The target was a Streptomyces type II toxin-antitoxin system toxin of the RelE/ParE family.

Target sequence: MTNGQDRTIAEITQEARARCLRLGAGVVEAVESLCAELEKNPTLGRPARSAVGGMKLYTTRIEGTGTRPALTVTYVYDAPPPEPGLIRVALVSPVHFAGGDTGF

Starting minibinder sequence: SRRARVAQRARLVAASVLIAVLEARRSGGEEDRRLREMTFEEIERVFLDELRREGIDEPEELRLARREFREIHREVLG

Predicted complex (target, then binder):
């Protein structure tokens, strides 16, 4: 939006981007598409129970394709008036990578 | 003001890095192993590098940023 309305900006940390690259083809692009959606709807994710430093924590899911796994995305959302809303993607994990159940 | 903007950016970056580490430690799998194993010094280095890429690299700004990082670190991992 360019008409003086508040604008939310979503971005990915360099660390999160590097991890997306290691996860495989198409992952960075999928997360970037999610960021575009988050700029339109910052609260589309499922809220966490706690805030961090006054910022809200959310998770959301990107469905998989034949060439890319489904992904869980954790992001922080901060909208302190009068500043624009800011979203930063903190973690991207494959859904069935819950091989983290074996975390060792 | 620029000082307020630096503080806001530092809090956002600190939260994003520290939450990623926390979540990797609690439920991350093999792809998150690097995050899970980061030391405090490595986490702080990633945080400072992110700020420097945003042009936040003056000594006063970095002192402010480290103060914000310590506060968020205590809240998230402390």
């Amino acid at each position: 939006m360019t008409n003086g309305q508040d604008r939310t900006i979503a971005e990915i940390t360099q660390e999160a981007r590097a991890r997306c690259l290691r996860l495989g083809a198409g992952v960075v692009e999928a997360v970037e598409s999610l960021c575009a959606e988050l700029e339109k709807n910052p609260t589309l994710g499922r809220p966490a129970r706690s805030a961090v430093g006054g910022m809200k924590l959310y998770t959301t899911r990107i469905e998989g394709t034949g060439t890319r796994p489904a992904l869980t995305v954790t992001y922080v959302y901060d909208a302190p008036p009068p500043e624009p809303g800011l979203i930063r993607v903190a973690l991207v994990s494959p859904v069935h990578f819950a091989g983290g159940d074996t975390g060792f | 003001s620029r000082r307020a903007r630096v503080a806001q950016r530092a809090r956002l970056v600190a939260a994003s890095v520290l939450i990623a580490v926390l979540e990797a430690r609690r439920s991350g799998g093999e792809e998150d192993r690097r995050l899970r194993e980061m030391t405090f010094e490595e986490i702080e280095r990633v945080f400072l590098d992110e700020l420097r890429r945003e042009g936040i690299d003056e000594p006063e700004e970095l002192r402010l940023a480290r103060r914000e990082f310590r506060e968020i670190h205590r809240e998230v991992l402390g």

All structures and binding outcomes described here were predicted by computation, and none was measured in an assay.

The first step combined Q8Y, G29I, E50L and E75L, and our model estimated that they sharply diminished binding. Binder Q8 had rested against target P80 and L86. Binder E50 had formed a salt bridge with target R88 and hydrogen bonds to the backbone of Q14 and E15, while binder E75 had bonded to the backbone of target G53. Leucine side chains cannot make such bonds, which may explain why no reliable pose emerged, although no mutation could be blamed individually.

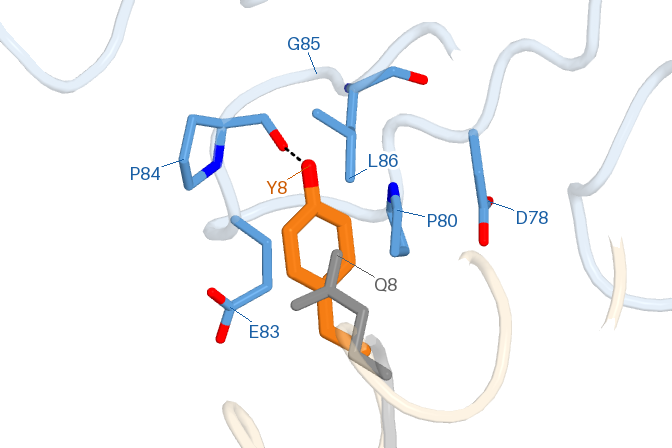
Q8Y near target D78, P80 and L86, with the old side chain in gray, the new one in orange and target residues in blue. These views use one predicted model apiece and draw its polar contacts as dashes; only those that persist from model to model count as bonds in the text.

The binding prediction for R11L, L12V, D32F and E75T together was a large loss. Binder R11 and L12 had both leaned on target M55, with L12 also reaching L86 and R88, and binder D32 had paired with target R19. The variant could not be placed with confidence, plausibly because it trimmed a hydrophobic contact and removed a salt bridge at once.

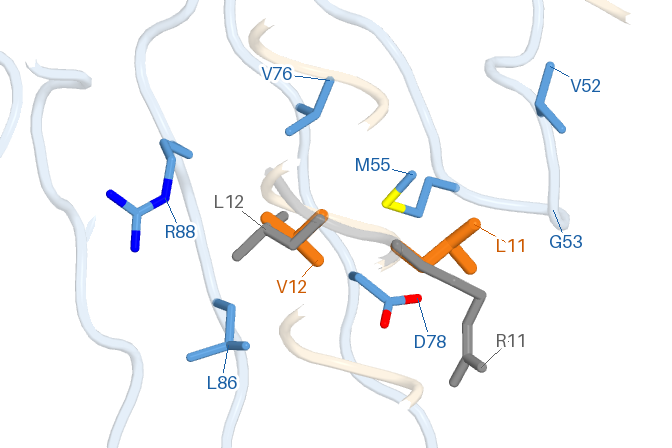
L12V and R11L beside target M55, V76, L86 and R88.

R9Q, L12G, D32N and R53E were computed against the parent sequence, still the starting design, and the outcome was strongly negative for binding. Glycine left no side chain to cover target M55 and L86, while R9Q and D32N removed the charges that had paired with target E11 and R19. Any of these losses could have contributed to the lack of a settled pose.

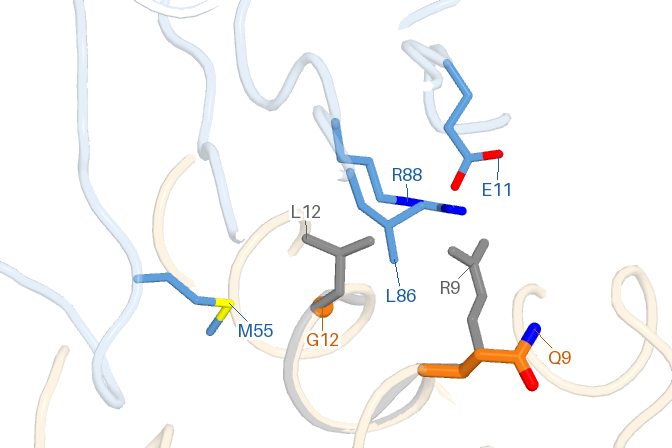
L12G and R9Q overlaid on the parent's pose, near target E11, M55, L86 and R88.

The variant carrying Q8M, L12E, E54D and E75D was predicted to bind the target worse. It docked differently: binder M8 lay on target G103, E12 only grazed target A48 and F104, and D75 paired with target R19. A carboxylate at position 12 probably suited the largely nonpolar patch around target M55 and L86 poorly, though this step did not isolate it.

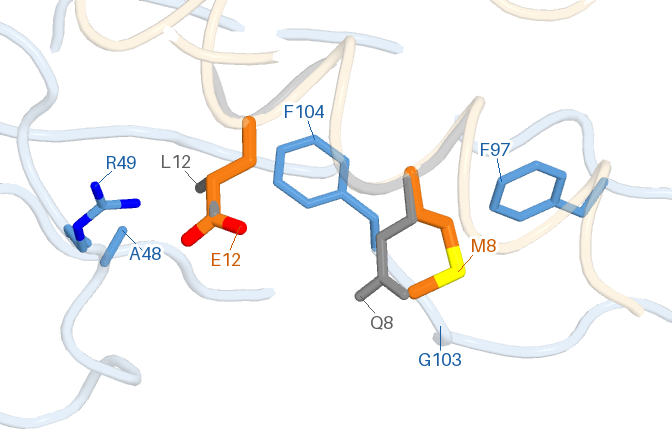
L12E and Q8M near target A48, G103 and F104, with the parent overlaid on the variant's pose.

With D32M alone, the binder was expected to hold the target far less avidly. Methionine could not replace the salt bridge from this binder loop to target R19, and no dependable pose remained. Together with the earlier variants carrying phenylalanine or asparagine here, this suggested that the negative charge was an important anchor.

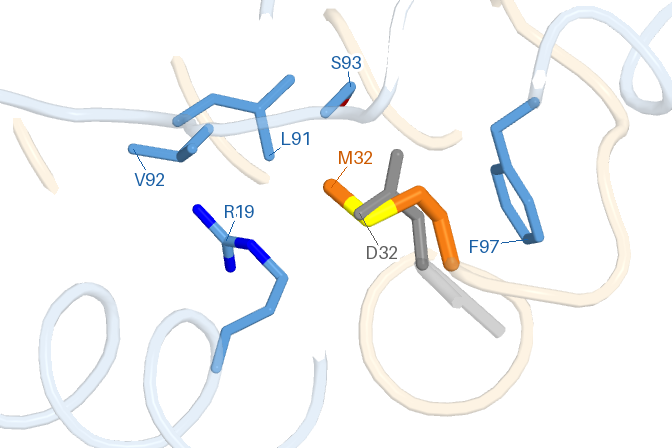
D32M overlaid on the parent's pose, near target R19, L91 and F97.

With E31D, predicted binding ranked alongside that of the parent sequence, which was retained. Binder E31 had lain against target L23, whereas the shorter aspartate only brushed R19, L23 and P94. Binder A20 also lost its contact with target L91, and E50 its hydrogen bond to target E15. With the charge preserved, side-chain length at this loop position seemed to matter little.

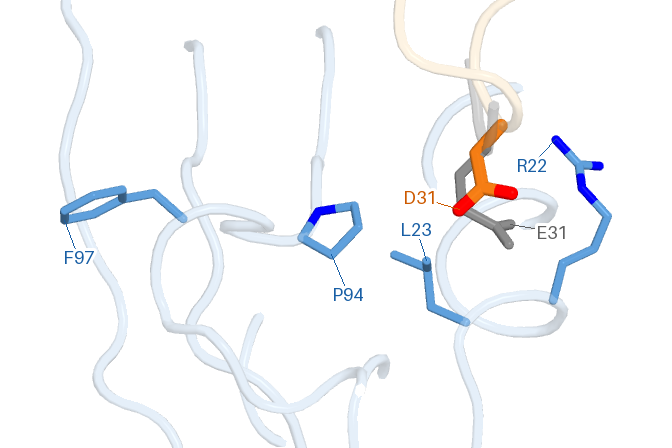
E31D beside target R22, L23, P94 and F97.

Our model estimated that L12V, A20Q, L22K and R53D together diminished binding. The binder adopted another pose, in which position 12 left the target's M55 patch for T59, and position 20 left target L91 to hydrogen-bond with the backbone of G53, G54 and M55. Binder K22 paired with target E15 but also sat near the like-charged R19. The new polar contacts apparently did not make up for the original packing.

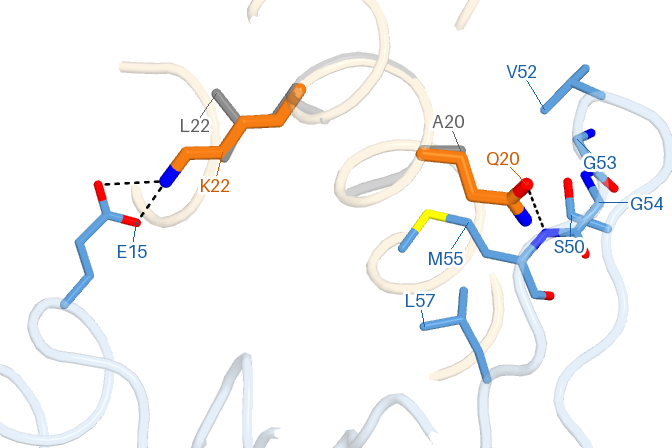
A20Q and L22K near target E15, G53, G54 and M55, with the parent overlaid on the variant's pose.

The computed binding call for E23L was a large gain. In the binder's first helix, E23 had pressed a charged side chain against the nonpolar target L91. Leucine kept that contact and also reached target T74 and F104, while binder V13 drew away from target R88. The likely benefit was better hydrophobic packing without the cost of stripping water from a carboxylate. E23L was carried forward in the new parent sequence.

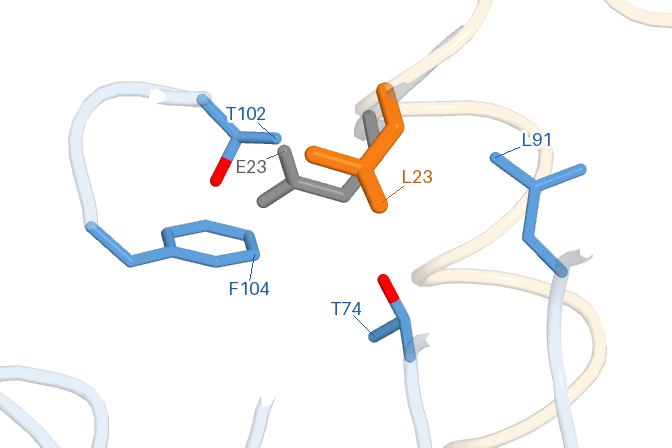
E23L among target T74, L91, T102 and F104.

Computed against this new parent, L12F came out strongly negative for binding. Binder L12 had nestled among target M55, V76, L86 and R88. Phenylalanine retained those neighbors and added D78 and I87, but the salt bridge from binder R34 to target E15 disappeared. A wider set of contacts did not mean a better fit, perhaps because the rigid ring was too bulky for the site.

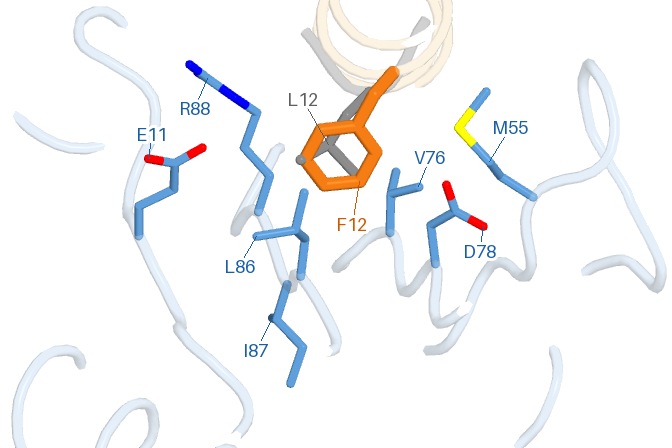
L12F among target M55, V76, D78, L86 and R88.

As for the E31R variant, it was modelled as binding the target much worse. In the parent sequence, the backbone of E31 had hydrogen-bonded to target R19. Arginine made no lasting contact, and the pose changed. Since aspartate had been tolerated here, the probable difficulty was a positive charge close to the target's arginine.

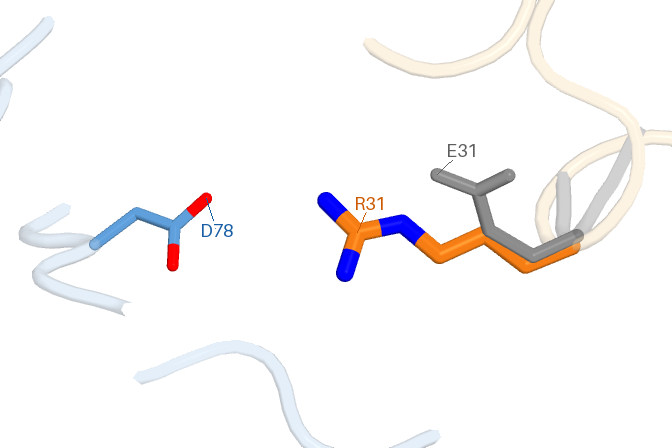
E31R and target D78, with the parent overlaid on the variant's pose.

With V13E, I19M, R34H and V76L, the binder was predicted to bind far less avidly. Binder E13 gained a salt bridge to target R88, M19 exchanged target V52 for R49, and L76 settled against target V52. Binder H34 made hydrogen bonds to target E15 and R22 in place of the salt bridge to E15. Meanwhile, binder S16 and A20 lost their packing along target R88, A90 and L91, which may have outweighed the local gains.

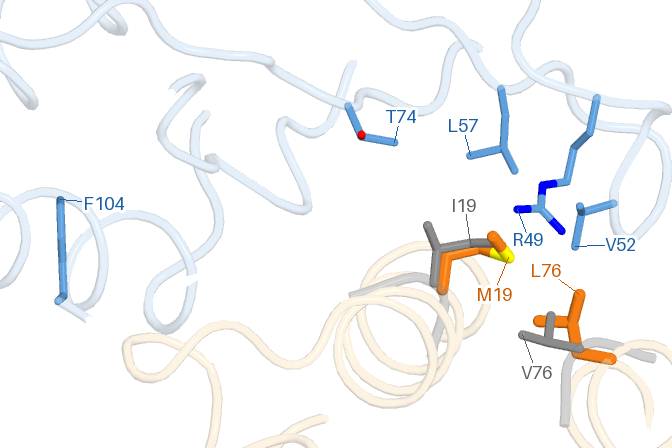
Binder mutations I19M and V76L near target R49, V52 and L57.

With Q8W, E50Y, E54R and I72S, the design ranked far below the parent sequence in predicted binding. Binder E50 and E54, in the third helix, had both paired with target R88, so this step removed one partner charge and reversed the other. It also replaced the glutamine that had hydrogen-bonded to target D78. No convincing pose was found, plausibly because of these combined polar losses.

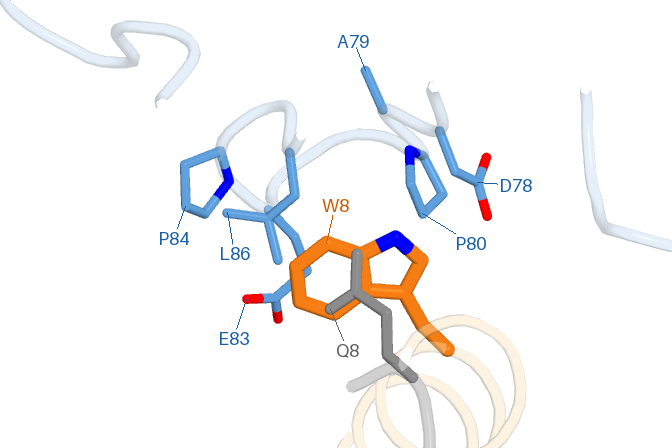
Q8W beside target D78, P80, P84 and L86.

Our model estimated that R11P greatly diminished binding. Binder R11 had lain against target M55, and the proline variant had no well-defined placement. Proline lacks the backbone amide hydrogen that a helix uses, so it may have distorted the first helix right beside L12, in addition to removing the arginine's packing.

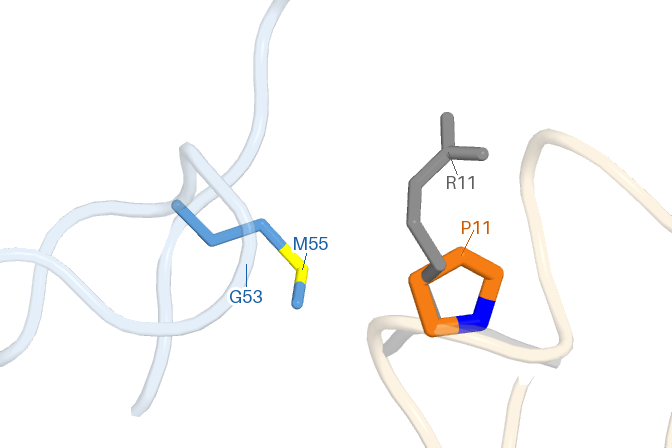
R11P overlaid on the parent's pose, near target G53 and M55.

The binding prediction for A20W was a heavy loss. The small binder alanine had fitted against target L91, whereas tryptophan lay on E15. Binder R34 and L35 lost their contacts with that glutamate, and E50 came off target T13. Despite a new hydrogen bond from binder S16 to target R88, the indole appeared too large to accommodate without disturbing its surroundings.

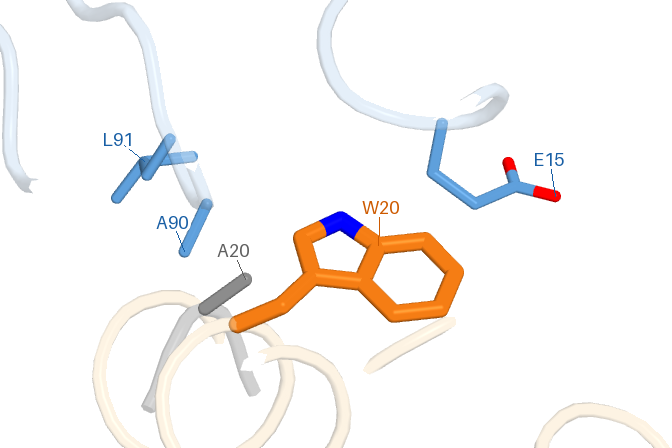
A20W near target E15, A90 and L91.

I19W was computed against the parent sequence, with a negative outcome for binding. Tryptophan touched target V52 and L57 just as isoleucine had, and the salt bridge between binder R34 and target E15 was lost. The added bulk found no new partners, but the local contacts did not clearly explain the decline.

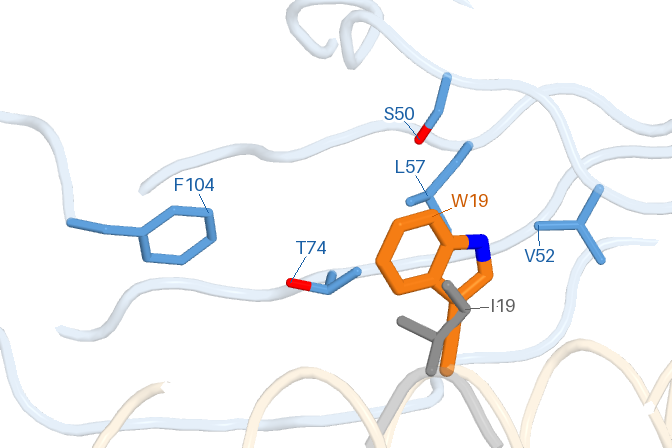
I19W near target V52, L57, T74 and F104.

The A15W variant was expected to bind the target much worse. Binder A15 had sat against target V76, while tryptophan lay against A51 and M55 instead. Binder R11 gained a salt bridge to target D78, but I19, R34 and E75 lost interactions with target V52, E15 and G53, respectively. A small residue here probably let the helix lie close to the target's strands.

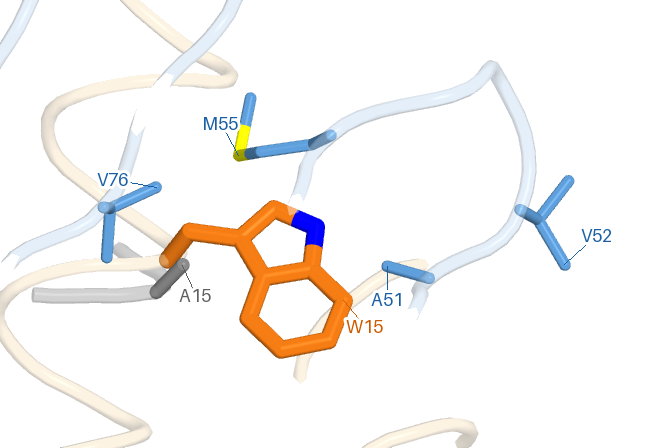
A15W near target A51, V52, M55 and V76.

With Q8R, the binder was predicted to bind the target more avidly. Glutamine had hydrogen-bonded to target D78 and rested on P80 and L86. Arginine preserved that packing, formed a salt bridge with D78 and donated hydrogen bonds to the backbone of D78 and P84. Its long aliphatic stem and charged tip seemed well matched to a site offering both nonpolar surface and oxygen acceptors. Q8R joined E23L in the parent sequence.

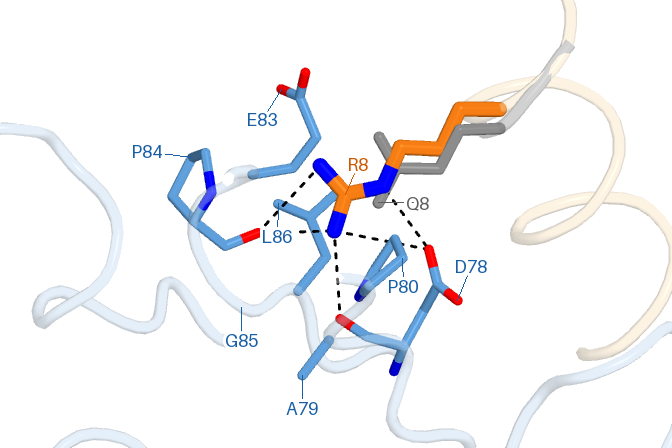
Q8R beside target D78, P80, P84 and L86.

With R8M, A20L, R53L and E75K, modelled binding ranked far below that of the updated parent. Binder M8 still touched target P80 but gave up the arginine's polar bonds, and K75 had no stable partner where glutamate had engaged target V52 and G53. Binder L53 stayed on target Q14, while L20 spread from target L91 onto E15, with which binder L35 lost contact. The missing polar bonds were a plausible cause, though crowding at position 20 could also have contributed.

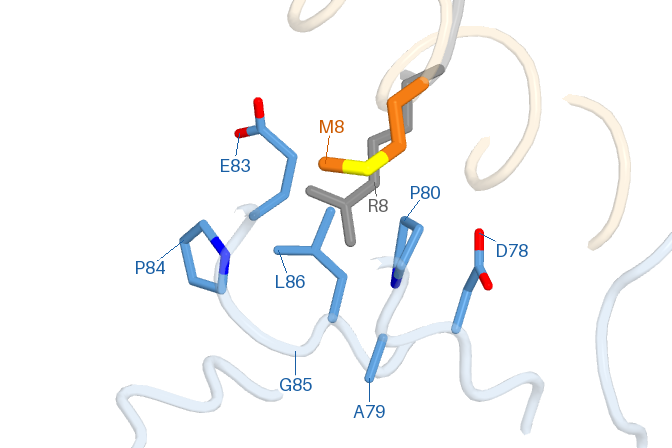
R8M beside target D78, P80, E83 and L86.

Our model estimated that A20P, R26E, D49R and R53H together boosted binding, and all were kept. Binder P20 fitted against target A90 as well as L91. Previously unengaged positions formed salt bridges, binder E26 with target R49 and binder R49 with target E15, and binder H53 added a hydrogen bond to target Q14. Binder V46 also met target E15, whereas R9, S16 and L23 lost interactions with target E11, R88 and T74, respectively. Better charge matching may have driven the gain, but no mutation was tested alone.

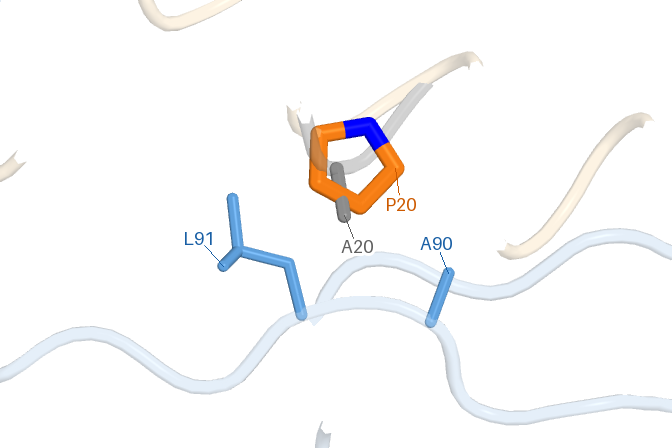
A20P beside target A90 and L91.

The best design overall carried Q8R, A20P, E23L, R26E, D49R and R53H. It was predicted to bind far better than the starting design, with a confidently modelled interface.

Final sequence: SRRARVARRARLVAASVLIPVLLARESGGEEDRRLREMTFEEIERVFLRELRHEGIDEPEELRLARREFREIHREVLG

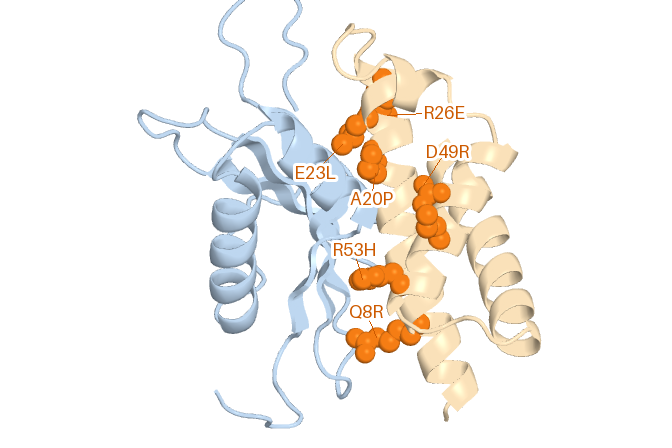
The whole final complex, with the target in pale blue, the binder in pale orange and side chains that differ from the start as orange spheres.

Overall, the predictions favored a binder whose first helix lay closely along the target's strands, with side chains sized to fit. That meant arginine at position 8 for target D78 and the nearby backbone, leucine at 12 for the patch formed by target M55, V76 and L86, and isoleucine at 19 against target L57. Compact residues suited positions 15, 16 and 20, facing target V76, A90 and L91. Leucine in place of glutamate at 23 gave the largest predicted gain of any step, although it was not among the steady contacts of the final complex.

Around this core, the predictions favored complementary charges and hydrogen bonds: binder D32 for target R19, E54 for target R88, E50 for the backbone of target Q14 and E15, and E75 for the backbone of target G53. Of these, only D32 was tested by a single mutation. An acid at binder position 26, a base at 49 and histidine at 53 were supported only as a group with P20. The predictions disfavored large aromatic residues at 12, 15, 19 and 20, arginine at 31, loss of the acid at 32, and proline at 11, even though proline was accommodated farther along the same helix.